# Fitting a nanobody to a RelE/ParE toxin

How can a binder cover exposed hydrophobic side chains while accommodating the charges around them? This site on a bacterial RelE/ParE family toxin, from a type II toxin-antitoxin system, has a tryptophan and several aliphatic residues lying between a basic helix and a largely acidic helical face.

Target sequence: MRIEWSVRSIKDMRRLSPSNREWVIDKIEQYSEDPASLTNQVISLVNSDYLRLRVGNYRVIFSVENGAVAILLILRVRHRRESYD

Starting nanobody: EVQLVESGGGLVQPGGSLRLSCAASGFTLDDYLMSWVRQAPGKGLEWIGVILFRDYTNYNPSLKSLVTISRDNSKNTLYLQMNSLRAEDTATYYCARVGDYVVEDPLSNFDIWGQGTTVTVSS

All structures here are predicted, and every binding outcome is calculated from them rather than measured. Numbering is sequential along each chain and follows no antibody scheme. Residues belong to the nanobody unless assigned to the target.

## The CDR2 and CDR3 contacts

What happens when the starting nanobody receives Leu33Phe, Tyr56Asn, Asn58Thr and Tyr101Phe? It is predicted to bind far worse, so the start remains the current lead. There, Tyr56 in CDR2 lies against target Ile3 and Trp5 and hydrogen-bonds to target Glu29, while Leu33 in CDR1 touches target Arg14. A small asparagine probably cannot replace the tyrosine ring, but the variant has no reliable binding geometry, and any of the mutations could contribute.

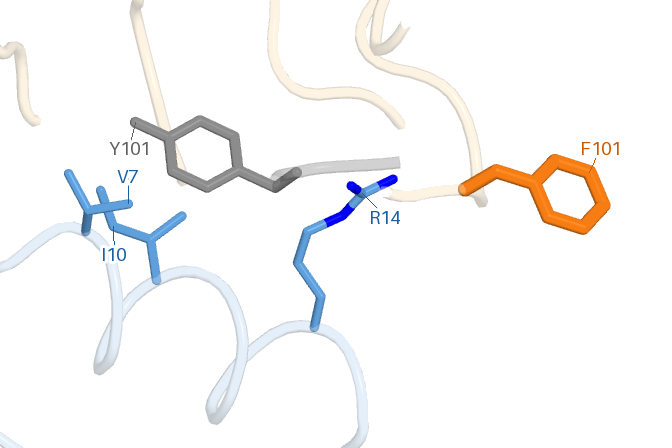
Tyr101Phe is overlaid on the earlier pose, with the old side chain gray, the new one orange and target Val7, Ile10 and Arg14 blue. Only one of the repeated predictions is pictured each time, with dashes for its possible hydrogen bonds; the text counts only contacts that most of the models share.

How do Asn58Arg, Gly99Glu and Tyr101Ile fare together? They are expected to enhance affinity, and this variant becomes the current lead. Arg58 keeps the hydrogen bond to the backbone of target Trp5, and Glu99 in CDR3 keeps the backbone hydrogen bond to target Arg14. Ile101 still meets target Ile10, trading contact with target Val7 for a backbone hydrogen bond to target Lys11. That bond may help, although the credit cannot be divided.

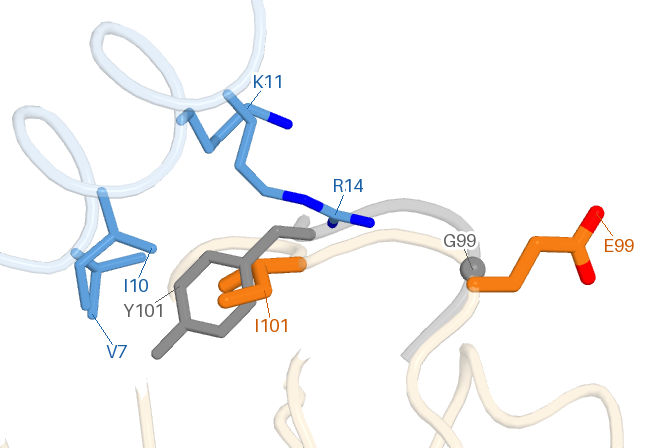
Tyr101Ile and Gly99Glu appear with target Val7, Ile10, Lys11 and Arg14.

What follows from Leu33Val, Arg58Tyr, Ile101Tyr and Glu104Ser? The modelled interaction gets weaker, and the set is dropped. Glu104 has no consistent partner in the current lead, but Leu33, Arg58 and Ile101 all touch the target. Disturbing them together may be costly, though the variant's placement is too uncertain to show how.

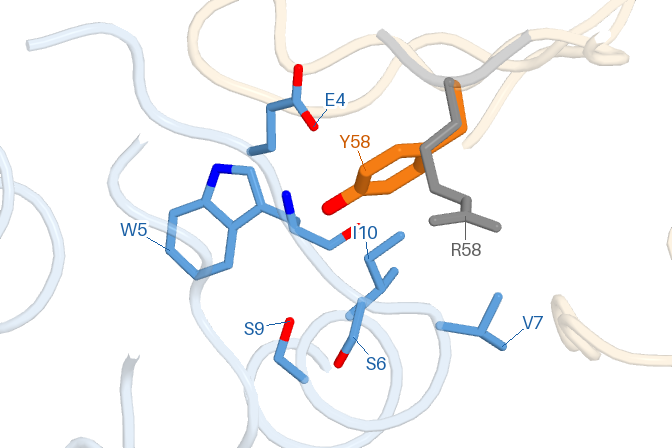
Arg58Tyr is overlaid on the earlier pose near target Trp5, Val7 and Ile10.

What if Leu33Val and Arg58Tyr come with Val98Ile and Val103Glu instead? This set is predicted to destabilize the complex and is not kept. In the current lead, Val98 only grazes target Arg14, and Val103 rests on target Val7. No dependable pose emerges, and the mutations shared with the previous variant are plausible but unproven causes.

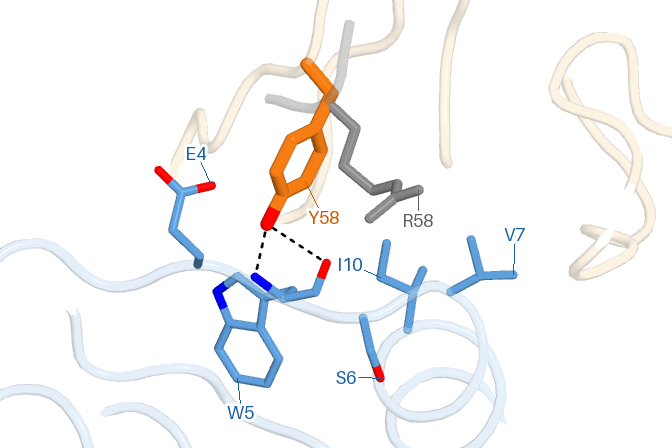
Arg58Tyr is shown beside target Glu4, Trp5, Val7 and Ile10.

## CDR3 along the basic helix

What does Val103Glu do alone? It is predicted to be advantageous and joins the current lead. Glutamate preserves the contact with target Val7, while Phe53 gains packing against target Ile10 and Ile101 against target Val7. An acid plausibly suits a helix carrying target Arg8 and Lys11, although it forms no salt bridge here. The previous variant's loss therefore seems to depend on its other mutations.

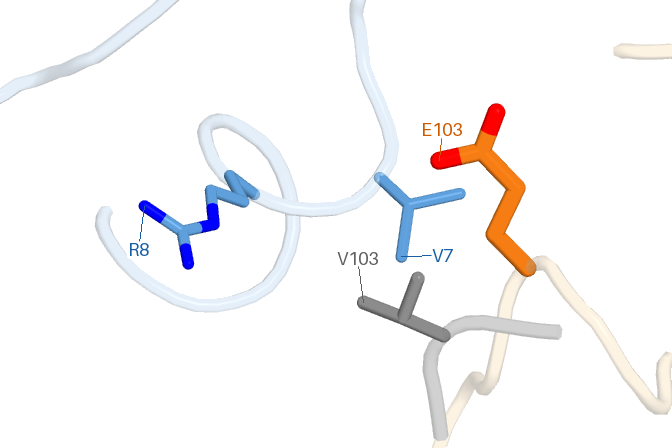
Val103Glu is shown with target Val7 and Arg8.

Does Val102Tyr make a difference? It is predicted to be tolerated, with essentially no change, and the current lead keeps valine. Val102 only brushes target Val7, and the larger ring merely skims target Val7 and Lys11. Elsewhere, framework Lys64 gains a salt bridge to target Glu4 while Ile101 loses its packing against target Lys11, changes that may offset each other.

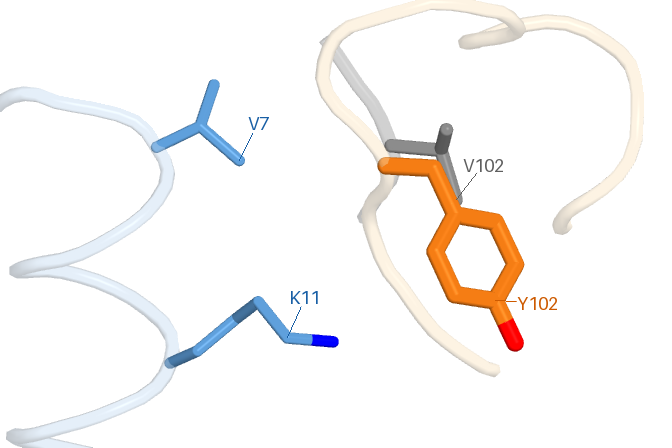
Val102Tyr appears beside target Val7 and Lys11.

## The hydrophobic patch and its acidic rim

How does the complex respond to Arg54Ile, Tyr56Leu, Val102Phe and Glu103Phe? These mutations are expected to reduce affinity sharply, and none is retained. In the current lead, Arg54 forms salt bridges with target Glu22, Asp26 and Glu29 and leans on target Ile25. Isoleucine cannot pair with those acids, nor can leucine supply the hydrogen bond of Tyr56. Lost polar contacts are a likely cause, though there is no trustworthy pose to check.

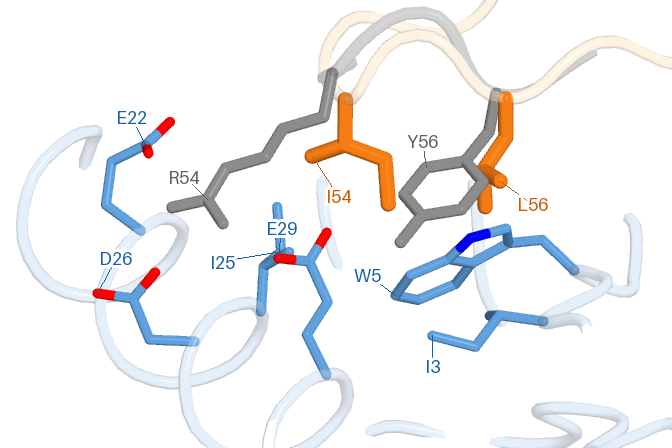
Tyr56Leu and Arg54Ile are overlaid on the earlier pose near target Trp5, Glu22, Asp26 and Glu29.

What comes of Tyr56Arg, Arg58Val, Glu99Asp and Ile101Asp? The modelled interaction gets much weaker, so the current lead stands. Tyr56 normally covers target Ile3 and Trp5, and Ile101 lies against target Val7, Ile10 and Lys11. Burying charges on such largely nonpolar surfaces is generally costly, which may explain why this variant cannot be placed reliably.

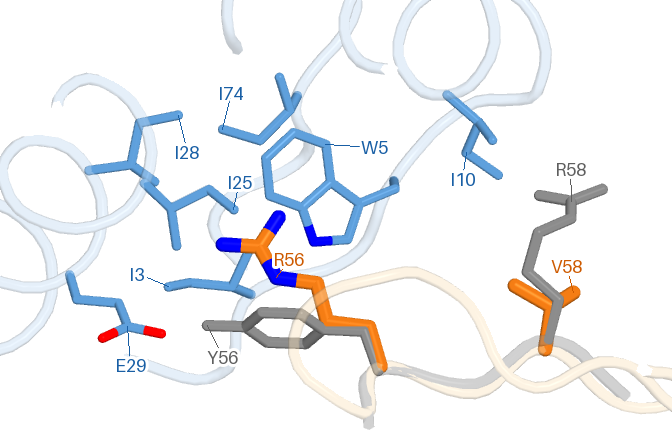
Tyr56Arg and Arg58Val are overlaid on the earlier pose near target Ile3, Trp5, Ile10 and Glu29.

What is the effect of Ile101Tyr by itself? It is predicted to be severely damaging, and isoleucine stays. Tyrosine still reaches target Val7 and Ile10 but loses target Lys11. The branched side chain seems to fit this version of the loop better, although the contact change is modest for so large an effect.

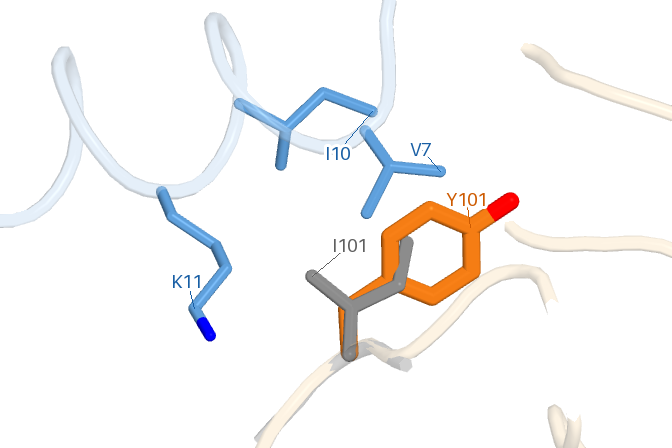
Ile101Tyr is shown against target Val7, Ile10 and Lys11.

Where do Phe53Leu, Arg54Lys, Arg58Gln and Val102Trp take the design? The variant is predicted to bind worse and is set aside. Its pose also changes. Whereas Phe53 sits among target Trp5, Ile10, Met13 and Ile25, Leu53 meets target Glu4, Trp5, Ser6 and Leu73. Lys54 pairs with target Glu4 instead of the acidic helix, Gln58 hydrogen-bonds to target Ser63 and Glu65, and Trp102 finds no lasting partner. The replaced CDR2 side chains may jointly set the nanobody's orientation.

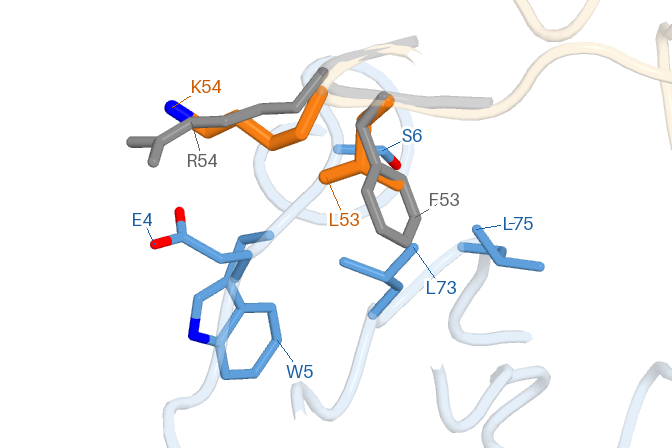
Phe53Leu and Arg54Lys appear near target Glu4, Trp5 and Leu73, with the previous binder superimposed on the new pose.

What does the reversion Arg58Asn do alone? It is expected to reduce affinity, so arginine is kept. Both residues hydrogen-bond to the backbone of target Trp5, so that bond does not explain the difference. With asparagine, Phe53 loses contact with target Ile10 and Asp100 loses its salt bridge to target Lys11, suggesting that arginine helps seat the wider interface.

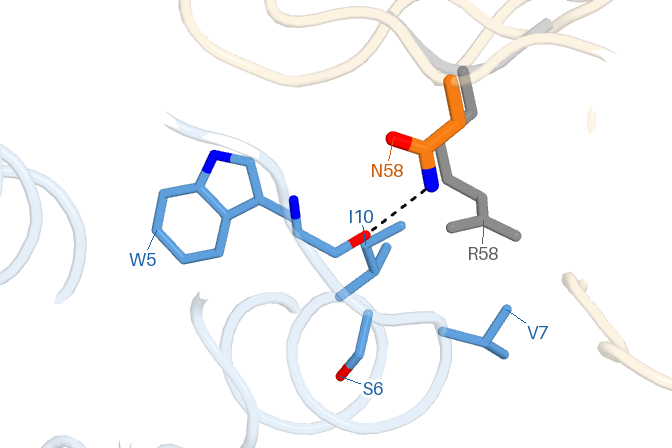
Arg58Asn is shown with target Trp5, Ser6, Val7 and Ile10.

What happens when Arg54Glu reverses a charge? This is predicted to destabilize the complex greatly, and Arg54 remains. No reliable pose is found, but glutamate would face target Glu22, Asp26 and Glu29, presumably turning attraction into repulsion. Because the mutation comes alone, the loss can be assigned to this position.

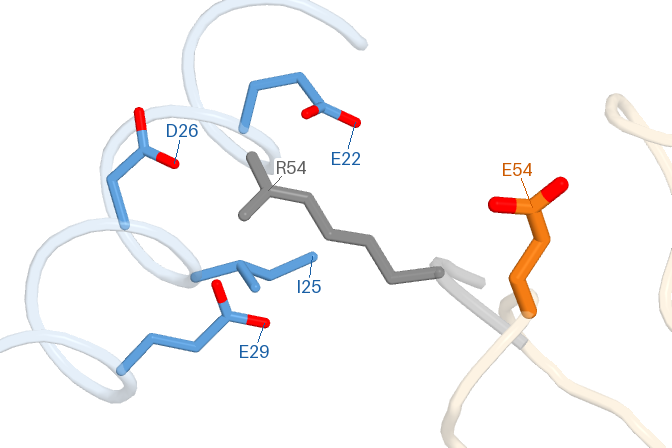
Arg54Glu is overlaid on the earlier pose beside target Glu22, Ile25, Asp26 and Glu29.

How do Tyr56Phe, Arg58Met and Glu99Asn compare with the current lead? The modelled interaction gets weaker, and they are not adopted. Phe56 covers target Ile3, Trp5 and Ile25 but lacks the hydroxyl that bonds to target Glu29. Met58 exchanges the bond to target Trp5 for contact with target Val7, and Asn99 only grazes target Arg14. The Asp100 salt bridge also goes. New bridges from Lys64 to target Glu4 and from Glu103 to target Arg8 apparently do not compensate.

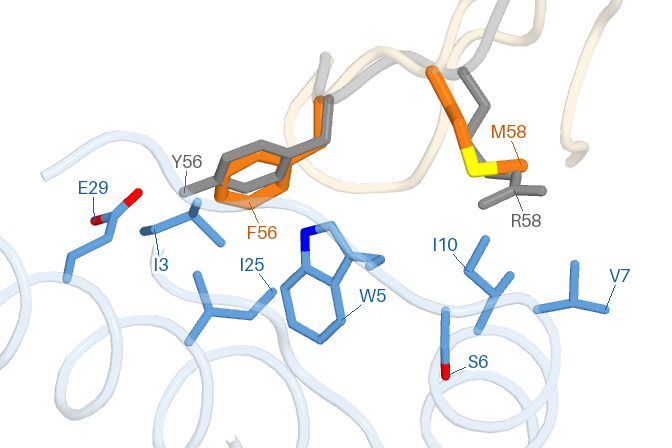
Tyr56Phe and Arg58Met appear with target Ile3, Trp5, Val7, Ile25 and Glu29.

What about Arg54Tyr, Tyr56Leu, Val102Ile and Glu103Trp? The combination is predicted to be highly damaging and is discarded. It removes the charge facing the target's acidic helix, the ring on target Trp5 and the acid beside the target's basic helix. Added hydrophobic bulk seems a poor substitute, although the new contacts cannot be established.

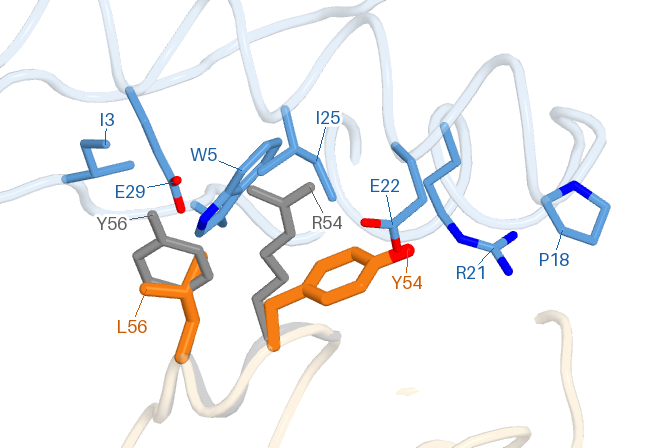
Arg54Tyr and Tyr56Leu are overlaid on the earlier pose near target Trp5, Glu22, Ile25 and Glu29.

## Around target Lys11

How does Asp100Leu affect the complex? The variant is predicted to bind much worse, so aspartate stays. Asp100 forms a salt bridge with target Lys11, whereas leucine makes no persistent contact. Packing also shifts: Arg58 replaces Phe53 on target Ile10, and Ile101 loses target Val7 while gaining target Arg14. Leaving the lysine without an acidic partner is a likely cause.

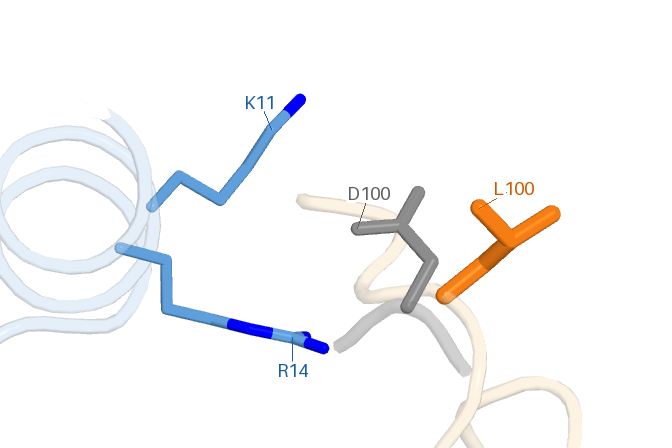
Asp100Leu is shown beside target Lys11 and Arg14.

What results from combining Leu52Ile, Glu99Gly, Ile101Tyr and Val102Tyr? The set is predicted to stabilize the complex and is carried into the current lead. Ile52 touches target Trp5 and Ile10 as leucine does, and Gly99 retains the backbone hydrogen bond to target Arg14. Tyr101 now only brushes that arginine, while Tyr102 takes over target Val7, Ile10 and Lys11.

Glu103 replaces Asp100 as the salt-bridge partner of target Lys11, Glu104 takes its place on target Val7, and Arg58 gains contact with target Ile10. This rearrangement may explain why tyrosines that bring no predicted benefit separately fit here, but no single mutation can take the credit.

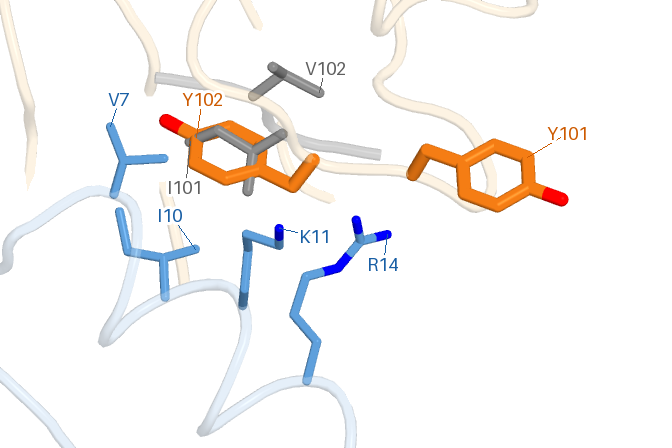
Ile101Tyr and Val102Tyr appear with target Val7, Ile10, Lys11 and Arg14, with the previous binder superimposed on the new pose.

## The whole interface

This last variant is the best overall and is predicted to bind far better than the start, from which it differs by Leu52Ile, Asn58Arg, Val102Tyr and Val103Glu.

Final nanobody: EVQLVESGGGLVQPGGSLRLSCAASGFTLDDYLMSWVRQAPGKGLEWIGVIIFRDYTRYNPSLKSLVTISRDNSKNTLYLQMNSLRAEDTATYYCARVGDYYEEDPLSNFDIWGQGTTVTVSS

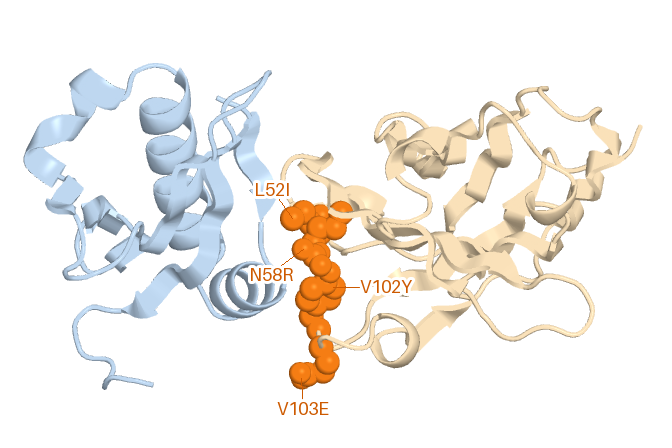
The final complex shows the target in pale blue and the binder in pale orange, with side chains that differ from the start as orange spheres.

In CDR2, the predictions favor Arg54 facing the target's acidic helix, with an aliphatic residue at 52 and aromatic rings at 53 and 56 around target Trp5. Tyr56 also offers a hydrogen bond to target Glu29, though positions 52, 53 and 56 are only varied alongside others. At 58, arginine is preferred to asparagine.

In CDR3, they favor a backbone hydrogen bond from 99 to target Arg14, glutamate over valine at 103, and an acid at 100 or 103 paired with target Lys11. Target Val7 and Ile10 are best covered by Ile101 or, in the rearranged loop, Tyr102. The predictions argue against a negative charge at 54, charges on the hydrophobic patch, and trading paired polar groups for hydrophobic bulk.